# Designing a minibinder against a catshark interleukin-4-like protein

The target is an interleukin-4-like protein from the catshark genus Scyliorhinus. Its site comprises a largely hydrophobic N-terminal helix, the adjoining loops, and a helical patch further along the chain.

Target sequence: MSQALKAVILLFILASVKCKFQTALKEVIQDLSEEKISCGDTMIHNVDFRMHKCANVSEVFCKAAKALGNIIHNHNCQQFNVFRMYVQTTAIGQNINCTVNEDEEVDLNTFLRGLRIFSKFVRRNSCKL

Starting binder, 63 residues in four helices: MRDLTDDQIRRLAKLARGEMSDDEFLDLIAEVLTVEELIGRLDEFRDYPEQRRQLREKIREKQ

Here is the predicted structure of the unmutated complex.
């Protein structure tokens, strides 16, 4: 059975994941507390995590989910905590329309550091979706 | 909208890596999708008659 059909159904399942915002945020922060990411040198589309405003939460997480989804679906990173972050950022980013700049890339370690800092900002400031 | 267990998330990660067998995939989607969603997707399996047959059986078991 084709991987294309499996991928279409996977994307449907992920798009429908129910999540409580605060639980997903806590889990992203916990996953990013691990010191080693084995695929840390993997290149990923850049996201500007320095936009530290609560109004930007949905957009930043939408972009993060798209960037993570790209490296996961291209098999560039198979580490479970990266996949779990993909699931959680997708749930937080909620089907809003966002675009990722495909011309800019950073290494995954740099990306995840930015995501962690932004996630801590969101939690500290009690941002709402 | 659905709430997934940690086991289901791990199995989805295996699926995303391309490591999941057809039987494992059918078991997983029968667990996570509703009967209505499964029935609505049967036509997508038209080129895989054995897997479609197995999926119909799993749908009957959920009902």
């Amino acid at each position: 059975m084709s991987q294309a059909l499996k991928a279409v159904i996977l994307l449907f399942i992920l798009a429908s994941v129910k999540c409580k915002f605060q639980t997903a945020l806590k889990e992203v922060i916990q996953d990013l507390s691990e010191e080693k990411i084995s695929c840390g040198d993997t290149m990923i589309h850049n996201v500007d995590f320095r936009m530290h405003k609560c109004a930007n939460v949905s957009e930043v997480f939408c972009k993060a989910a798209k960037a993570l989804g790209n490296i996961i679906h291209n098999h560039n990173c198979q580490q479970f905590n990266v996949f779990r972050m993909y699931v959680q950022t997708t749930a937080i980013g909620q089907n809003i329309n966002c675009t990722v700049n495909e011309d800019e890339e950073v290494d995954l370690n740099t990306f995840l550091r930015g995501l962690r800092i932004f996630s801590k900002f969101v939690r500290r400031n009690s941002c709402k979706l | 909208m659905r709430d997934l267990t940690d086991d289901q998330i791990r199995r989805l990660a295996k699926l995303a890596r391309g490591e999941m067998s057809d039987d494992e995939f059918l078991d997983l989607i029968a667990e996570v999708l509703t009967v209505e969603e499964l029935i609505g997707r049967l036509d997508e399996f038209r080129d895989y008659p054995e897997q479609r047959r197995q999926l119909r059986e799993k749908i009957r078991e959920k009902q």

All structures here, and all judgments of whether an edit strengthens, weakens or preserves binding, are computed rather than measured. Each design is made from the best one so far, called the template.

## 1. S21Q and Y48L

Both binder positions lie in loops. Ser21 grazes target Lys6, while Tyr48 rests against target Met1 and Leu5 and hydrogen-bonds to Ser2. Think of this pair as a large downgrade to predicted binding.

The variant has no reliably modelled pose, so its contacts are unknown. Losing the tyrosine's hydrogen bonds is a plausible cause, though Gln21 could contribute. The template stays.

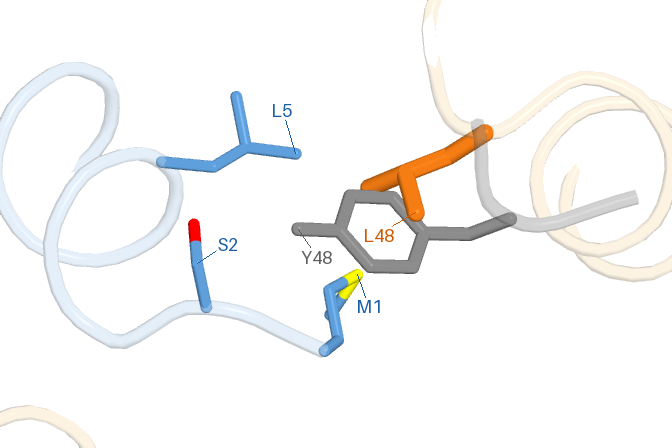
Y48L near target Met1, Ser2 and Leu5, with the variant laid onto the template's pose, the old side chain gray, the new one orange and target residues blue. The close-ups each come from a single predicted structure, whose polar contacts are dashed; the text counts only contacts that most of the models share.

## 2. D3N and A16H

Asp3, in the binder's opening loop, brushes target Lys18, and Ala16 in helix 1 touches target Phe83. Once these edits are introduced, the binder is predicted to bind more tightly.

Asn3 only skims target Lys18 and Cys19. His16, however, reaches target Leu10, Ile72, His73, His75 and Phe83, and hydrogen-bonds to the Ile72 backbone. Binder Asp6 also gains a salt bridge to target Arg84. The histidine ring probably fills space that alanine leaves empty, although this pairing cannot assign credit. Both edits enter the template.

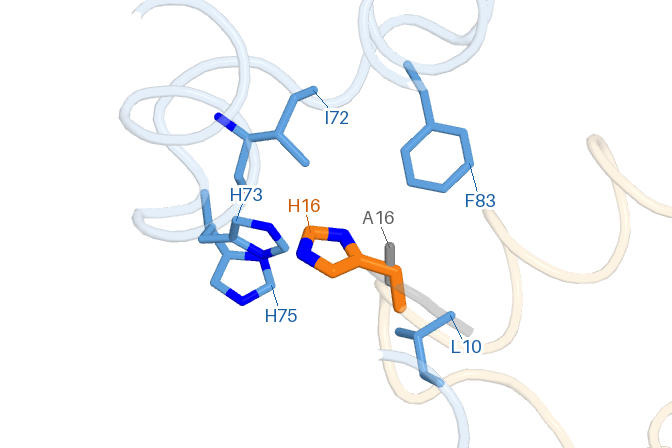
A16H with target Leu10, Ile72, His73, His75 and Phe83.

## 3. H16A and S21P

Binder His16 occupies the patch around target Ile72, and loop residue Ser21 lies at the edge of target Lys6. The H16A/S21P variant loses predicted affinity.

Ala16 retains only target Phe83, while Pro21 is as peripheral as the serine. The missing ring and hydrogen bond are the likely cause, but proline may also constrain the loop. Neither edit is kept.

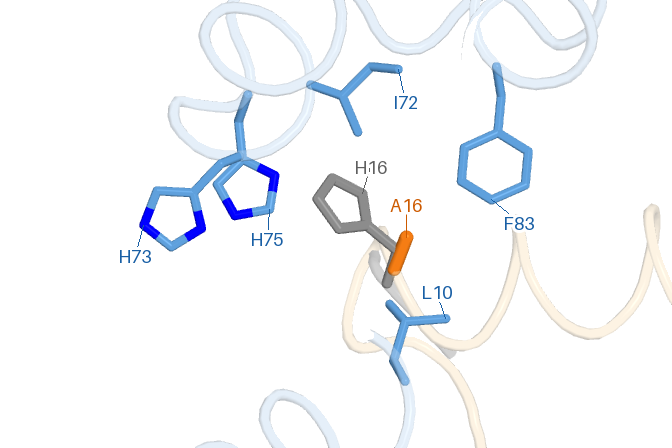
H16A with target Leu10, Ile72, His73, His75 and Phe83.

## 4. A13Y and E44D

Ala13 in binder helix 1 contacts target Phe83, and Glu44 in helix 3 lightly touches target Leu5 and Ile9. In this variant, the binder's computed hold on the target is stronger.

Tyr13 lies against target Gln79, Phe80 and Phe83 and hydrogen-bonds to the backbone of Gln78 and Gln79. Asp44 settles against target Leu5. Tyrosine seems well suited here, offering a ring to the phenylalanines and a hydroxyl to the loop, though either edit could contribute. This becomes the template.

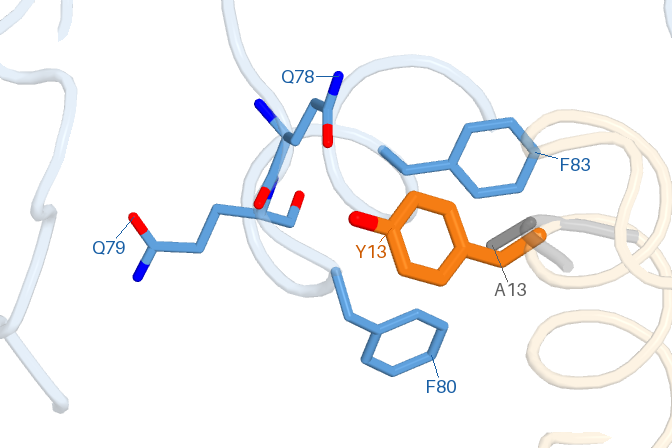
A13Y with target Gln78, Gln79, Phe80 and Phe83.

## 5. R17L

Arg17 in binder helix 1 has no lasting target contact in this template. With R17L, the modelled hold on the target is essentially unchanged.

Leu17 merely brushes target Gln78, so it probably buries too little surface to matter. The template keeps arginine.

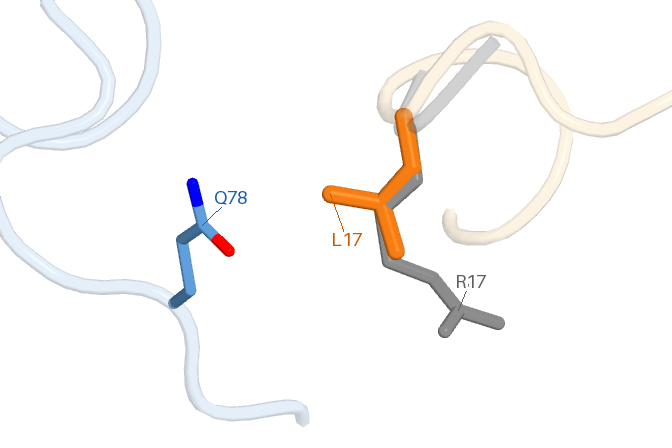
R17L with target Gln78.

## 6. L12I and D44G

Leu12 in binder helix 1 nestles among target Leu10, Ile13 and Phe83, while Asp44 in helix 3 meets target Leu5. The combined change seems to hurt predicted binding badly.

Ile12 loses target Leu10, Gly44 hardly reaches target Leu5, and binder Arg2 loses a hydrogen bond to target Ser16. Isoleucine branches nearer the backbone and may fit poorly, while glycine may destabilize helix 3. Both edits are dropped.

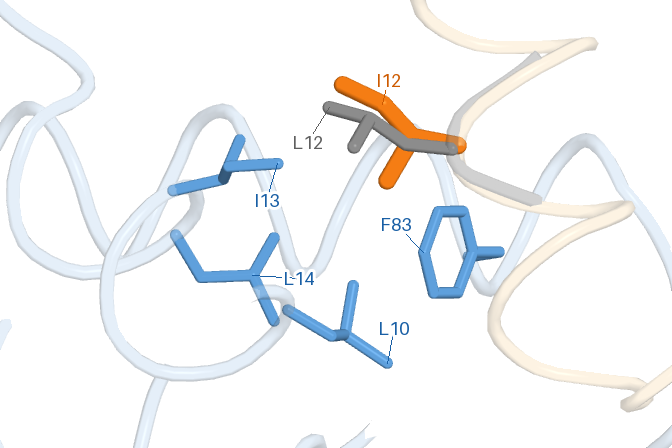
L12I with target Leu10, Ile13, Leu14 and Phe83.

## 7. D6G and L12K

In binder helix 1, Asp6 forms a salt bridge with target Arg84, and Leu12 contacts target Leu10, Ile13 and Phe83. Think of these edits as a severe downgrade to computed binding.

The prediction yields no trustworthy placement. Burying lysine's charge among hydrophobic residues is probably costly, and glycine both removes a charge pair and may fray the helix. The template stands.

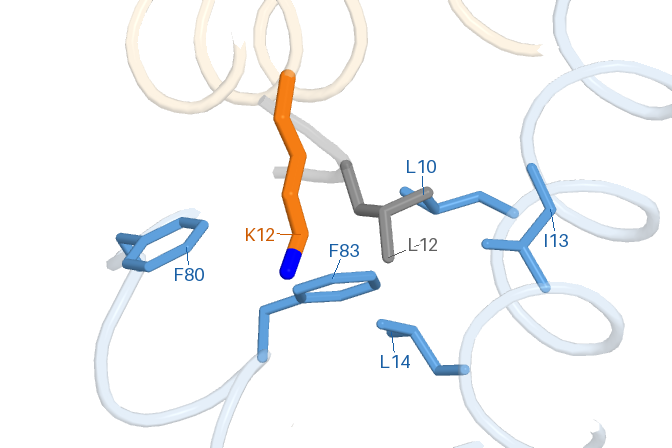
L12K with target Leu10, Ile13, Leu14, Phe80 and Phe83.

## 8. R10D

Arg10 in binder helix 1 leans on target Phe80, close to the like charge of target Arg84. Once R10D is introduced, the binder is expected to be much weaker.

Asp10 still touches Phe80 and the like-charge pairing is gone, while binder Ile9 loses target Val87. These contacts do not readily explain so large a drop. Arginine may cover the ring better or support the helix better, and it stays.

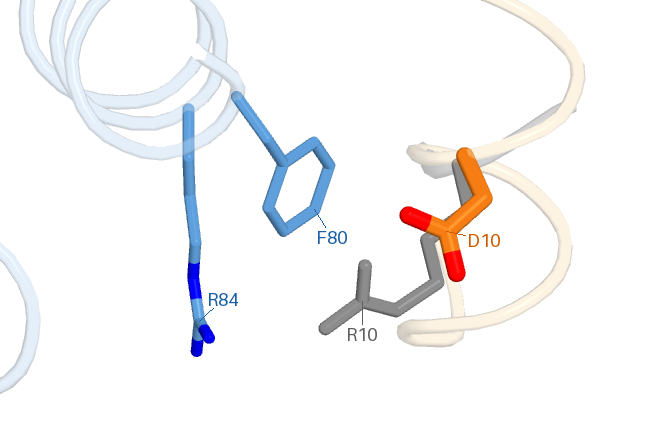
R10D with target Phe80 and Arg84.

## 9. H16A

Binder His16 contacts target Leu10, Ile72, His75 and Phe83, with a hydrogen bond to the Ile72 backbone. The H16A variant loses a great deal of modelled affinity.

Ala16 reaches only Phe83, and further along the helix binder Asp6 and Ile9 lose target Arg84. This single edit isolates the value of histidine, which probably both anchors its own patch and helps seat helix 1. His16 remains.

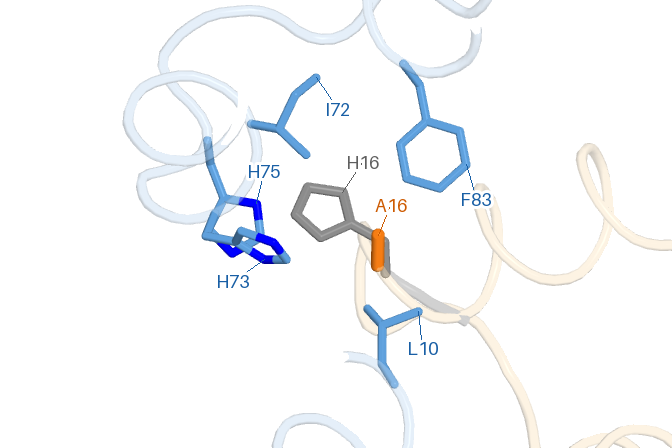
H16A beside target Leu10, Ile72, His73, His75 and Phe83.

## 10. D7E and I9V

In binder helix 1, Asp7 has no persistent partner, whereas Ile9 touches target Phe80, Phe83, Arg84 and Val87. In this variant, the binder's predicted hold is about the same.

Glu7 stays free. Val9 keeps both phenylalanines but loses Arg84 and Val87, and binder Asp6 loses its salt bridge. This suggests that those outer contacts are dispensable while the aromatic pair stays covered. The template is unchanged.

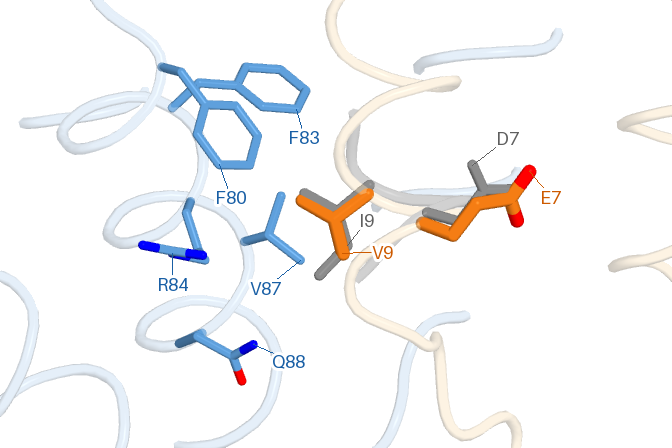
I9V and D7E with target Phe80, Phe83, Arg84, Val87 and Gln88.

## 11. L28F

Leu28 in binder helix 2 makes no consistent contact with the target. With L28F, the computed hold on the target tightens.

Phe28 only grazes target Ile13. Meanwhile binder Leu12 gains target Leu14, and binder Leu4 loses target Val17. Direct contact explains little, so the larger ring may act by adjusting the binder's own packing. L28F joins the template.

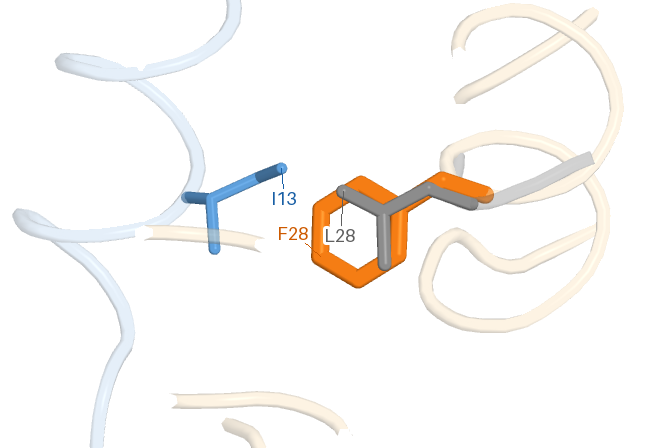
L28F with target Ile13.

## 12. D22W and Y48L

Asp22 in binder helix 2 touches target Met1, hydrogen-bonds to its backbone and forms a salt bridge with target Lys6. The binder's loop residue Tyr48 engages target Met1, Ser2 and Leu5. The double change seems to do serious harm to predicted binding.

Trp22 lies against target Leu5 and Lys6 without those polar bonds, and Leu48 scarcely meets Leu5. Binder Phe25, Phe45 and Gln51 all lose target Met1, suggesting that the cradle around the target's N-terminus comes apart. Neither edit carries forward.

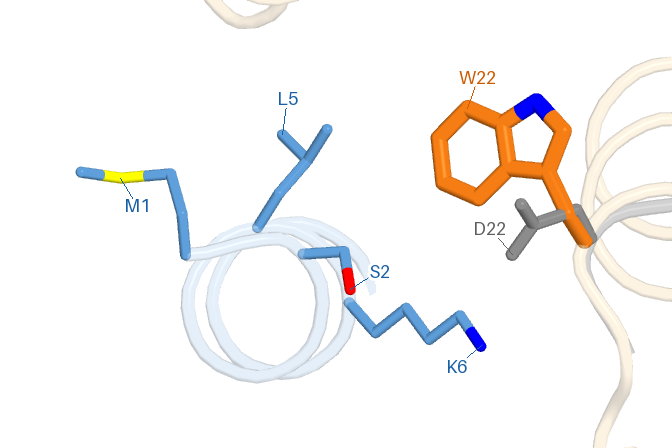
D22W with target Met1, Ser2, Leu5 and Lys6.

## 13. Y13A

Tyr13 in binder helix 1 covers target Phe80 and Phe83 and hydrogen-bonds to the Gln79 backbone. Think of Y13A as a major downgrade to modelled binding.

Ala13 keeps only Phe83. Since binder Asp44 is still present, the tyrosine matters in its own right, presumably through aromatic packing and its hydrogen bond. The template retains it.

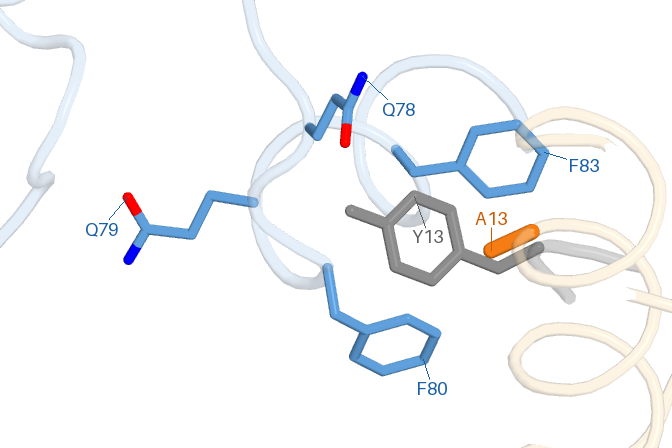
Y13A with target Gln78, Gln79, Phe80 and Phe83.

## 14. D22R and Y48I

Binder Asp22 bonds to target Met1 and Lys6, while binder Tyr48 bonds to target Ser2 and covers Met1 and Leu5. The D22R/Y48I variant suffers a steep loss of computed affinity.

Arg22 touches Met1 without the hydrogen bond or the salt bridge, and Ile48 just skims Leu5. A positive charge near target Lys6 is probably unfavorable, and isoleucine has no hydroxyl to offer Ser2, but their shares cannot be separated. Both are discarded.

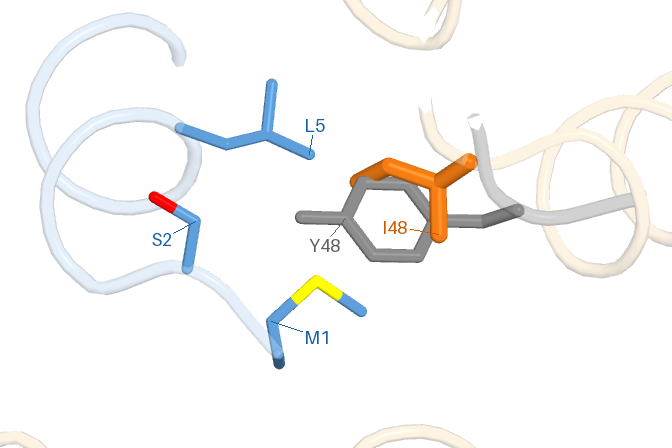
Y48I with target Met1, Ser2 and Leu5.

## 15. I9R and H16A

On binder helix 1, Ile9 contacts target Phe80, Phe83, Arg84 and Val87, and His16 contacts target Ile72, His75 and Phe83. In this variant, the binder's predicted hold is far weaker.

Arg9 leaves the phenylalanines for glancing contacts with target Cys19, Thr23, Glu27 and Gln88, and Ala16 keeps only Phe83. Arginine looks ill suited to the hydrophobic patch, but H16A alone is already very damaging, so the cost of I9R is uncertain. The template stays.

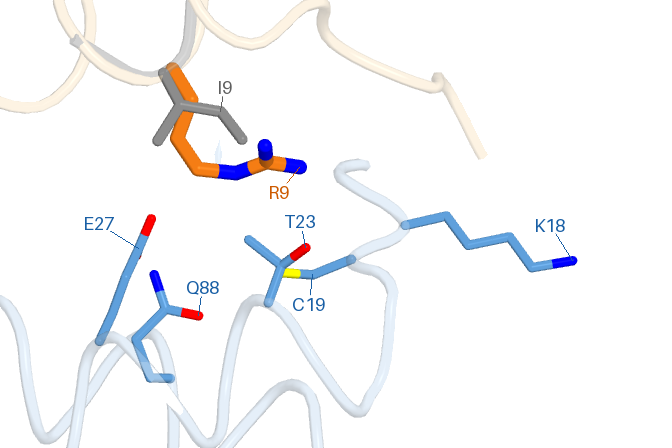
I9R near target Lys18, Cys19, Thr23, Glu27 and Gln88, with the old binder laid onto the new pose.

## 16. L4V and D22R

Leu4 in the binder's opening loop lightly touches target Ile13 and Val17, and Asp22 in helix 2 holds target Met1 and Lys6. With these edits, the modelled hold on the target loosens sharply.

No dependable pose emerges. Because binder Tyr48 is intact, the charge reversal near target Lys6 is the natural suspect, although L4V cannot be excluded. Neither edit is adopted.

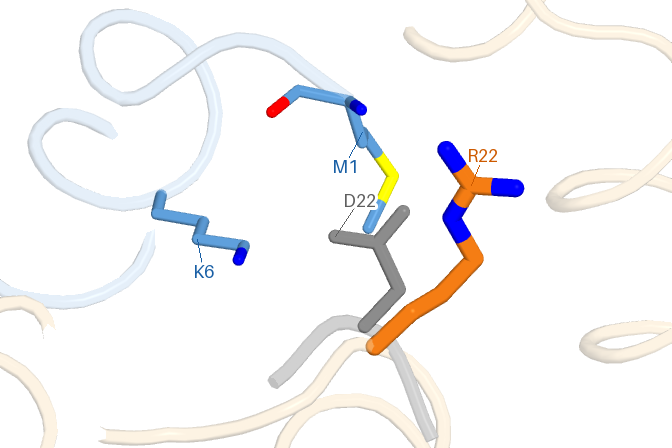
D22R near target Met1 and Lys6, with the variant laid onto the template's pose.

## The final design and what the target wants

The best binder is design 11, which carries D3N, A13Y, A16H, L28F and E44D. It is predicted to bind far better than the start, with a confidently modelled interface.

Final sequence: MRNLTDDQIRRLYKLHRGEMSDDEFLDFIAEVLTVEELIGRLDDFRDYPEQRRQLREKIREKQ

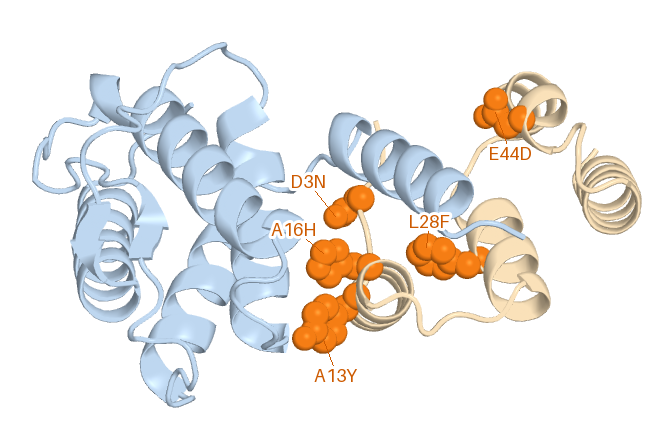
The whole final complex, with the target pale blue, the binder pale orange and side chains that differ from the start as orange spheres.

The predictions favor a binder whose helix 1 combines hydrophobic packing with hydrogen bonds to the target's backbone. The clearest cases are Tyr13, against target Gln79, Phe80 and Phe83, and His16, against target Ile72 and His75. Alanine is costly at either position. Single edits also favor arginine over aspartate at binder position 10 and phenylalanine over leucine at 28, for less obvious reasons.

Along the target's N-terminal helix, the predictions favor binder Leu12 among the hydrophobic side chains, acidic Asp22 beside target Lys6, and Tyr48 at target Met1 and Ser2, though this evidence comes from paired edits. Binder Phe25 and Phe45 add packing, and Arg2 pairs with the backbone of target Ser16 and Lys18, but none of these is tested by an edit.

Binder positions 7 and 17 appear tolerant, and position 9 accepts isoleucine or valine. The predictions argue against placing charges on the hydrophobic face, reversing the charge at position 22, or replacing the hydrogen-bonding rings with aliphatic side chains.